The target was a DUF1499 domain-containing protein from Planctomycetia: MNTLLASCPDKPNCVSSQATRAEQAMPPLHFSGDHPQALEAVVTLLSSMPRVKLVERQANSLHFTFTSLVLRFVDDVEFAIAPDTQLLHFRSASRLGYSDLGANRKRMTMLCEQLCQQGIFTLAPAPQTS

The starting binder was a 113-residue nanobody (VHH): QVQLQESGGGLVQAGGSLRLSCAASGNTDDTLLMGWYRQAPGKEREFVAAIWSSGLAQYADSVKGRFTISRDNAKNTVYLQMNSLKPEDTAVYYCASGMWYYWGQGTQVTVSS

The two are predicted to dock like this:
């Protein structure tokens, strides 16, 4: 269960619910209902957003790209559900450059809020070590 | 960058109440989610409550019904109203934001029996 999504590289342009470094770490989401329902909710939300493309869908994972409007930077946003869990894990990372000026953390934070507002997701209270 | 400053801690008898505050300054994008963790001596830091800028709140099971989190978005401040306090609520309470990237210095809450 330790590698649902790729590790973040040693750059300040990646956040992940599986990362342990403070500058990269974010808590995963807990969800109610079955795995297909949770994944469909993610697809429905993100597919309604501008400049977001679903690149790949597998049984328990999703991969989207987000393209910025002006400079056309591409970020990869991935979701996965660990077997036998009700945890939605995620990773958001820039393809190019070193720093994202907080863009990936800001994007994932806004997505998490919107998912939680749907009622089946809550923030998982995972312990954080600073 | 965001800075978080907790206040309102202190000593209170069991059954009493305290209200904690956490004022945030800096980048408001990093305050979309704000919350409280606590750490008792010899224990791991544990989740207490969180609130989104929308007002959507979430609580640990151990505090539901006794604690209420609220926020004033105009002041960029979050509050934790703690009622029916028990000795096991004794801990340093930390404010957190930025999906738990930013942390305050902590405020001590001590509940005597």
């Amino acid at each position: 269960m330790n590698t649902l999504l790729a590790s973040c590289p040693d750059k300040p342009n990646c956040v992940s619910s599986q990362a342990t470094r403070a500058e990269q770490a974010m808590p995963p989401l807990h969800f109610s209902g079955d795995h297909p329902q949770a994944l469909e909710a993610v697809v429905t939300l993100l597919s309604s957003m501008p400049r977001v493309k679903l690149v790949e869908r597998q049984a328990n994972s999703l991969h989207f790209t987000f393209t910025s409007l002006v400079l056309r930077f591409v970020d990869d946003v991935e979701f996965a559900i660990a077997p036998d869990t009700q945890l939605l894990h995620f990773r958001s990372a820039s393809r190019l450059g070193y720093s994202d000026l907080g863009a990936n953390r800001k994007r994932m934070t806004m997505l998490c809020e919107q998912l939680c507002q749907q009622g089946i997701f809550t923030l998982a209270p995972a312990p954080q070590t600073s | 960058q965001v800075q978080l400053q907790e206040s309102g801690g202190g000593l209170v008898q069991a059954g009493g109440s305290l209200r904690l505050s956490c004022a945030a300054s800096g980048n408001t994008d990093d305050t979309l989610l704000m919350g409280w963790y606590r750490q008792a001596p010899g224990k791991e830091r544990e989740f207490v409550a969180a609130i989104w800028s929308s007002g959507l709140a979430q609580y640990a099971d151990s505090v539901k019904g006794r604690f209420t989190i609220s926020r004033d978005n105009a002041k960029n401040t979050v509050y934790l109203q703690m009622n029916s306090l028990k000795p096991e609520d004794t801990a340093v309470y930390y404010c957190a934001s930025g999906m738990w990237y930013y942390w305050g210095q902590g405020t001590q809450v001590t509940v005597s029996s």

The site on the target combined a helical face running from Arg105 to Gln117, a strand carrying Thr122 and Leu123, and loops spanning Ala22 to Pro27 and Pro125 to Ser130. The binder's CDR1 and CDR2 met the helical face and strand, CDR3 bridged these and the first loop, and framework residues lay against the second loop. Numbering is sequential along each chain and follows no antibody scheme. All structures and binding effects described here came from computation, and none was measured.

## Variant 1: Gly98→Glu

All told, the Gly98→Glu variant was predicted to bind about as well as the starting design, and it was not kept. In CDR3, the glycine's backbone hydrogen bond to target Arg105 gave way to glutamate packing against that residue. Despite the opposite charges no salt bridge appeared, and the exchange seemed roughly even.

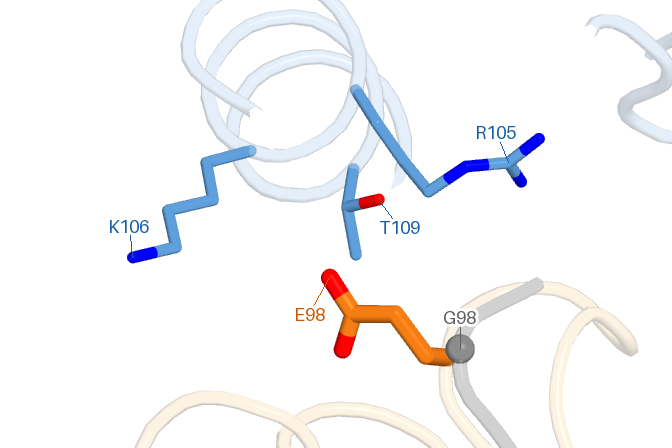
Gly98→Glu beside target Arg105, Lys106 and Thr109, with the old side chain gray, the new one orange and target residues blue. In every panel, a dashed line is a polar contact in that particular model; some don't hold up in repeat predictions, and the text doesn't count them.

## Variant 2: Trp52→Ser

The binder carrying Trp52→Ser fell far short of the starting design in predicted binding. This CDR2 tryptophan had rested on target Cys112, Glu113 and Cys116, and with serine the complex could not be modelled reliably. A small polar side chain probably could not replace the ring's broad cover of the helix.

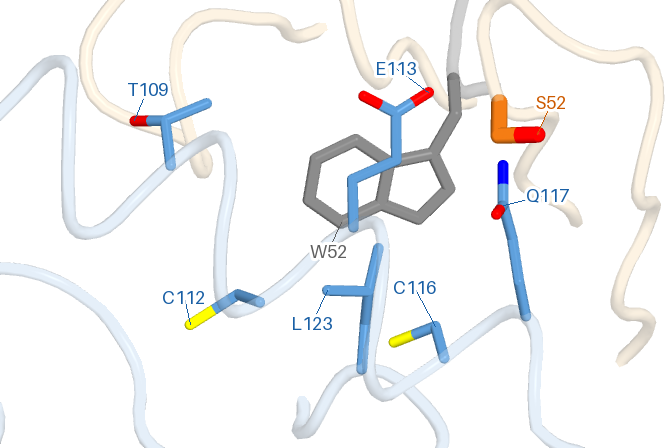
Trp52→Ser with target Thr109, Cys112, Glu113, Cys116, Gln117 and Leu123.

## Variant 3: Ser54→Ala + Leu56→Phe

Ser54→Ala + Leu56→Phe, when placed in CDR2 of the starting design, shifted computed binding unfavorably. Alanine kept the backbone hydrogen bond to target Glu113 but lost the serine hydroxyl's bonds to Glu113 and Gln117. Phenylalanine lay against target Cys116 and Gln117, as leucine had. The missing hydroxyl was a plausible cause, though neither mutation was tested alone.

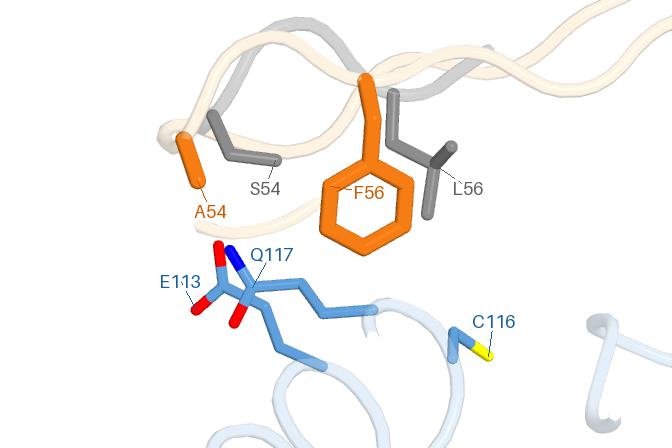
Ser54→Ala + Leu56→Phe near target Glu113, Cys116 and Gln117.

## Variant 4: Trp52→Phe + Tyr101→Lys

The predicted effect of Trp52→Phe + Tyr101→Lys on binding was positive, making this the best design so far. The smaller CDR2 ring stayed against target Glu113 and Cys116 and exchanged Cys112 for the hydrophobic Leu123. In CDR3, tyrosine had touched target Ala22 and Glu23, whereas lysine lay against Glu23 and Arg105, near both an opposite and a like charge. The gain could not be assigned to either mutation, and both were carried forward.

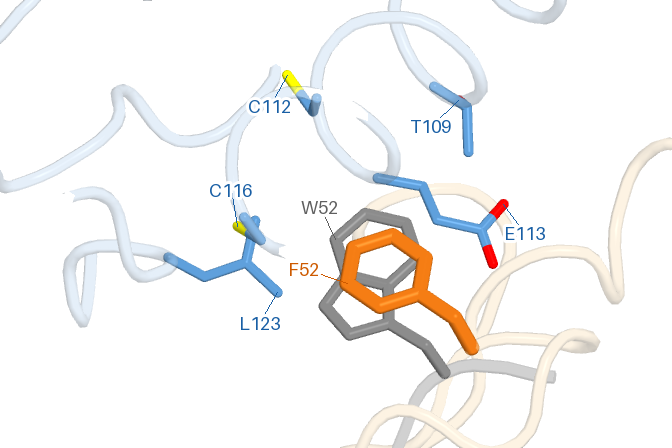
Trp52→Phe with target Thr109, Cys112, Glu113, Cys116 and Leu123.

## Variant 5: Phe52→Tyr + Lys101→Thr

Overall, the Phe52→Tyr + Lys101→Thr variant was expected to bind far more weakly than the best design so far. It added a hydroxyl to the ring beside target Leu123 and shortened the side chain that had reached target Glu23 and Arg105. No dependable binding arrangement emerged, so there were no new contacts to explain the loss.

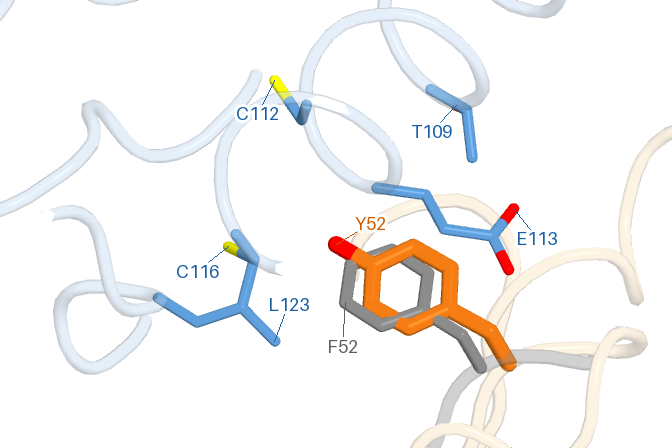
Phe52→Tyr with target Thr109, Cys112, Glu113, Cys116 and Leu123.

## Variant 6: Leu33→Ser + Gly98→Glu

With Leu33→Ser + Gly98→Glu, the binder greatly underperformed the best design so far in modelled binding. Leu33 in CDR1 had packed against target Leu123, while serine only grazed target Thr109. Binder Asp29 also lost its salt bridge to target Lys106. The new glutamate retained the backbone hydrogen bond to target Arg105 and had been neutral in the starting design, which cast suspicion on the serine without isolating it.

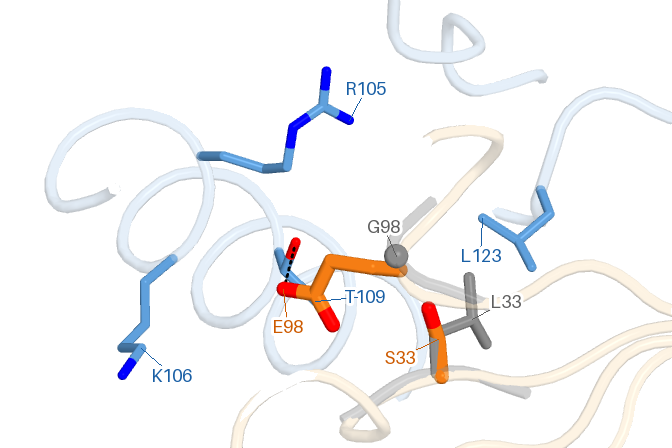
Leu33→Ser + Gly98→Glu near target Arg105, Lys106, Thr109 and Leu123.

## Variant 7: Phe52→Tyr

Phe52→Tyr, placed alone in the best design so far, sharply weakened predicted binding. Tyrosine touched target Thr109 and Glu113 but gave up Cys116 and Leu123, and binder Met99 also lost contact with target Leu123. The hydroxyl was probably hard to accommodate in this partly hydrophobic patch. This mutation could have sufficed for the drop in variant 5, leaving the effect of Lys101→Thr unknown.

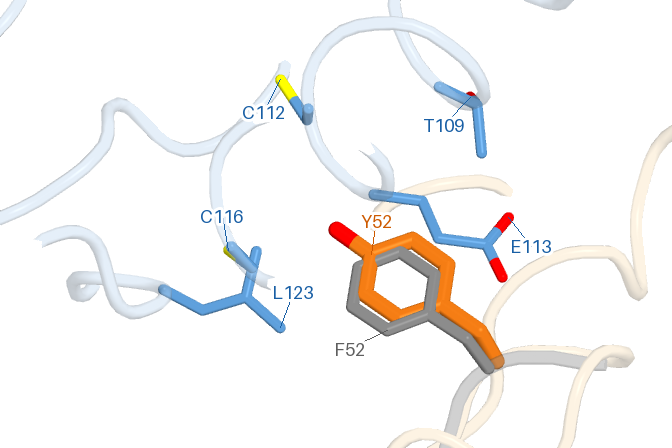
Phe52→Tyr among target Thr109, Cys112, Glu113, Cys116 and Leu123.

## Variant 8: Met99→His

The computed effect of Met99→His on binding was favorable, and the mutation joined the best design so far. This CDR3 methionine had contacted target Met26, Pro27, Thr109, Cys112 and Leu123. Histidine kept all but Leu123, adding a side-chain hydrogen bond to Thr109 and a backbone one to target Arg105. Those polar contacts may have outweighed the lost packing.

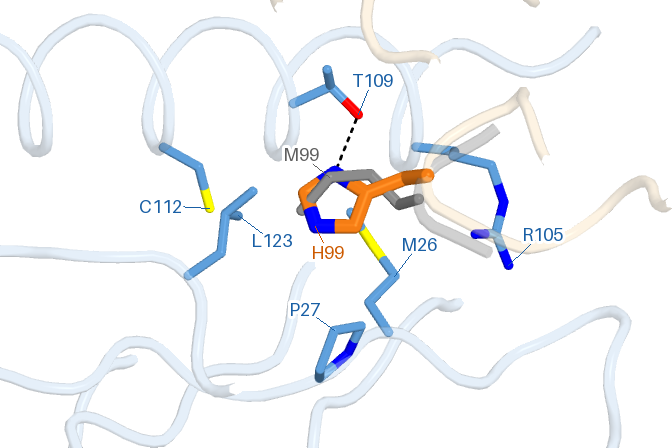
Met99→His with target Met26, Pro27, Arg105, Thr109, Cys112 and Leu123.

## Variant 9: Phe52→Leu + Ser54→Leu

Taken together, Phe52→Leu + Ser54→Leu gave much weaker predicted binding. In the best design so far, the ring now sat against target Thr109, Cys112, Glu113 and Leu123, and the serine hydrogen-bonded to Glu113. The variant could not be placed on the target with any certainty. Losing the ring, the hydroxyl or both could have been responsible.

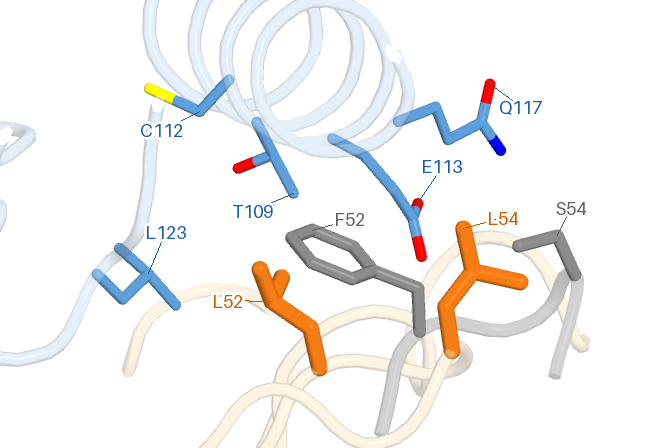
Phe52→Leu + Ser54→Leu near target Thr109, Cys112, Glu113, Gln117 and Leu123.

## Variant 10: Ala50→Lys

The binder carrying Ala50→Lys trailed the best design so far by a wide margin in computed binding. This CDR2 alanine had only brushed target Leu123, and lysine yielded no trustworthy complex. A long, charged side chain may have lacked both room and a partner beside that hydrophobic residue.

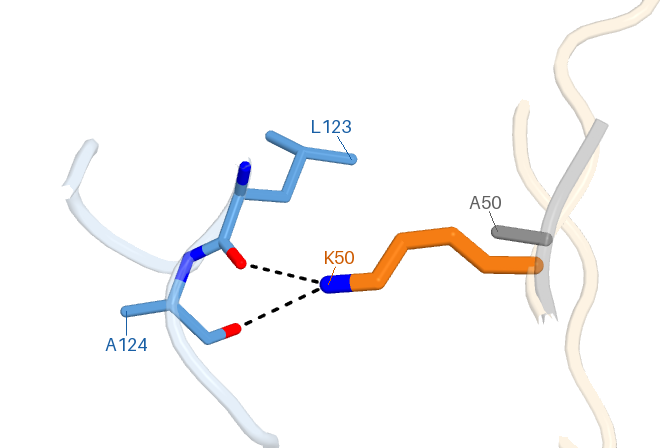
Ala50→Lys beside target Leu123 and Ala124.

## Variant 11: Leu33→Val

Leu33→Val, introduced into the best design so far, lowered predicted binding steeply. The shorter valine scarcely reached target Leu123, against which leucine had packed. Binder Gly98 and His99 also lost their backbone hydrogen bonds to target Arg105. Hydrophobic character alone was apparently insufficient here without leucine's reach.

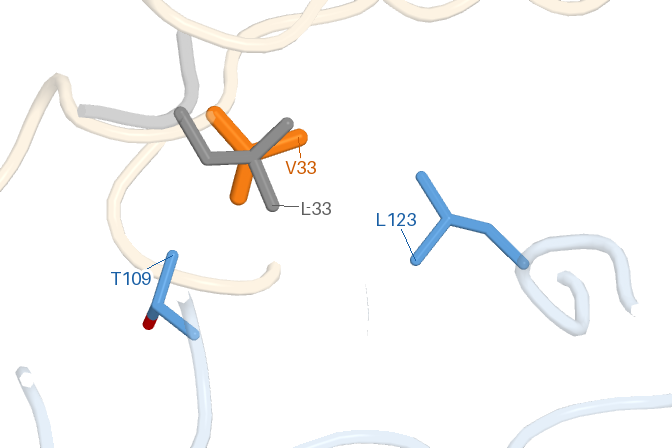
Leu33→Val beside target Thr109 and Leu123.

## Variant 12: Gly98→Leu

The effect of Gly98→Leu on modelled binding was strongly negative. Leucine packed against target Arg105, but the backbone hydrogen bonds to it from binder positions 98 and 99 disappeared, and His99 left target Cys112. Since glutamate had been tolerated in the starting design, size alone was an incomplete explanation. A branched, nonpolar side chain may have sat poorly in this version of CDR3.

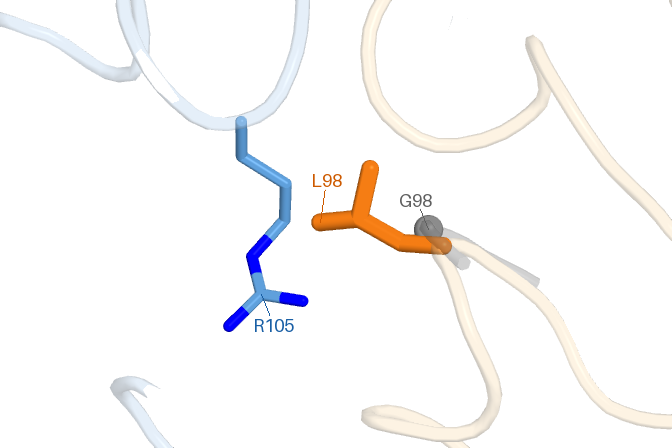
Gly98→Leu beside target Arg105.

## Variant 13: Phe52→Trp + Ser53→Thr

On balance, the Phe52→Trp + Ser53→Thr variant was predicted to bind much like the best design so far, and it was not adopted. Tryptophan covered the same target residues as phenylalanine: Thr109, Cys112, Glu113 and Leu123. Threonine, like serine, made only glancing contact with Glu113. Either ring therefore seemed workable, a further reason not to credit variant 4 to phenylalanine alone.

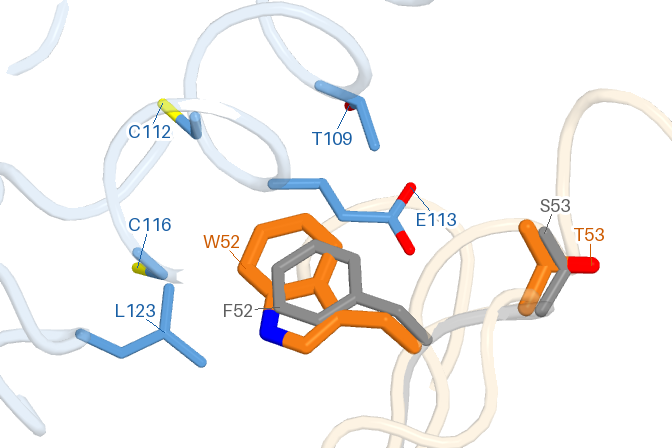
Phe52→Trp + Ser53→Thr with target Thr109, Cys112, Glu113, Cys116 and Leu123.

## Variant 14: Lys101→Ala

With Lys101→Ala, the binder underperformed the best design so far in predicted binding. Alanine still touched target Arg105 and removed the like-charge pairing, but no longer reached target Glu23. Binder His99 also lost its backbone bond to target Arg105 and its packing against Thr109. Lysine's reach toward the acidic loop residue seemed worth more than any repulsion it incurred.

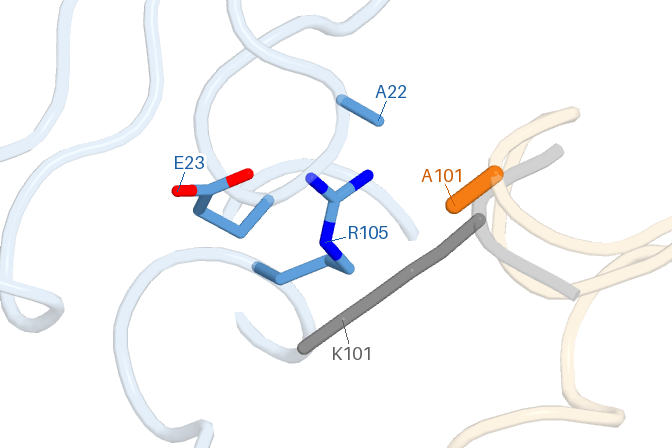
Lys101→Ala near target Ala22, Glu23 and Arg105.

## Variant 15: Phe52→Met

Phe52→Met, when placed in the best design so far, caused a large fall in expected binding. No reliable model showed whether methionine could take over the ring's contacts with target Thr109, Cys112, Glu113 and Leu123. The result suggested that a flexible hydrophobic chain was no substitute for a flat aromatic surface.

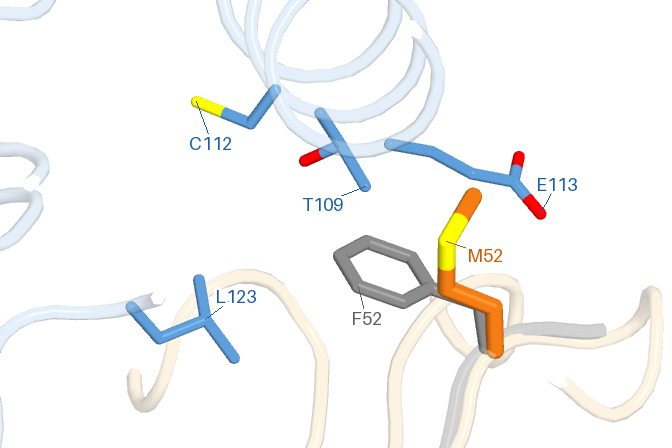
Phe52→Met, laid onto the earlier design's pose, with target Thr109, Cys112, Glu113 and Leu123.

## Variant 16: His99→Ala

The predicted effect of His99→Ala on binding was positive, and the mutation was kept. Alanine touched only target Met26, giving up histidine's packing against Pro27, Thr109 and Cys112 and its hydrogen bonds. Framework Trp103 of the binder gained contact with target Gln128. The contacts did not readily explain the improvement. A small side chain may have eased crowding or avoided the cost of burying a polar ring, and histidine's hydrogen bonds were evidently dispensable.

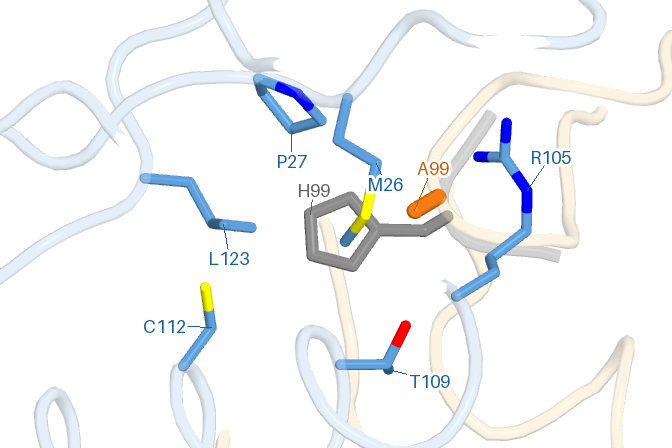
His99→Ala with target Met26, Pro27, Arg105, Thr109, Cys112 and Leu123.

## The final design

The best design overall was variant 16, which differed from the start by Trp52→Phe + Met99→Ala + Tyr101→Lys. It was predicted to bind far better than the starting nanobody, and its interface was modelled with confidence.

Its sequence was: QVQLQESGGGLVQAGGSLRLSCAASGNTDDTLLMGWYRQAPGKEREFVAAIFSSGLAQYADSVKGRFTISRDNAKNTVYLQMNSLKPEDTAVYYCASGAWKYWGQGTQVTVSS

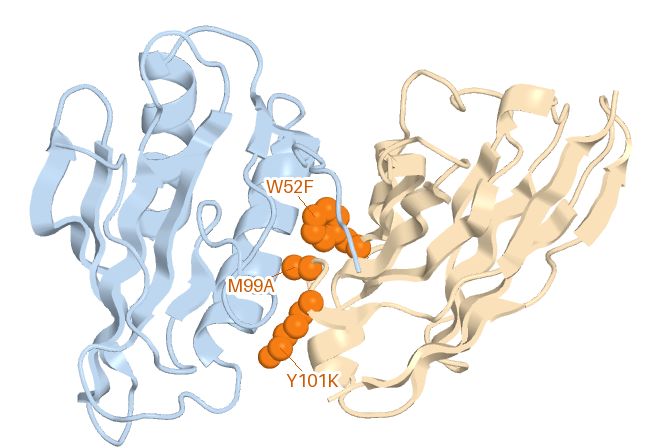
The whole final complex, with the target pale blue, the binder pale orange and the side chains that differ from the start as orange spheres.

## What this target wants

The predictions favored a hydrophobic center over target Leu123 and the neighboring helix, supplied by leucine at binder position 33 and phenylalanine or tryptophan at 52. In CDR3 they favored alanine over histidine or methionine at 99, and lysine over alanine at 101, within reach of target Glu23. Glycine, with its backbone bonded to target Arg105, remained the safest choice at 98.

Around that center, the final model kept binder Ser54 hydrogen-bonded to target Glu113, binder Leu56 against target Cys116 and Gln117, and binder Asp29 paired with target Lys106. Binder Gln58 and Tyr37 bonded to the target backbone at Leu123 and Ala126, respectively. These contacts looked worth preserving, although none was tested individually.

The predictions argued against serine, tyrosine or methionine at binder position 52, a shorter side chain at 33, lysine at 50 and leucine at 98. They also disfavored both paired mutations that removed the Ser54 hydroxyl. Added contact was not in itself a reason to choose a residue, since at position 99 the side chain that touched the least gave the best predicted binding.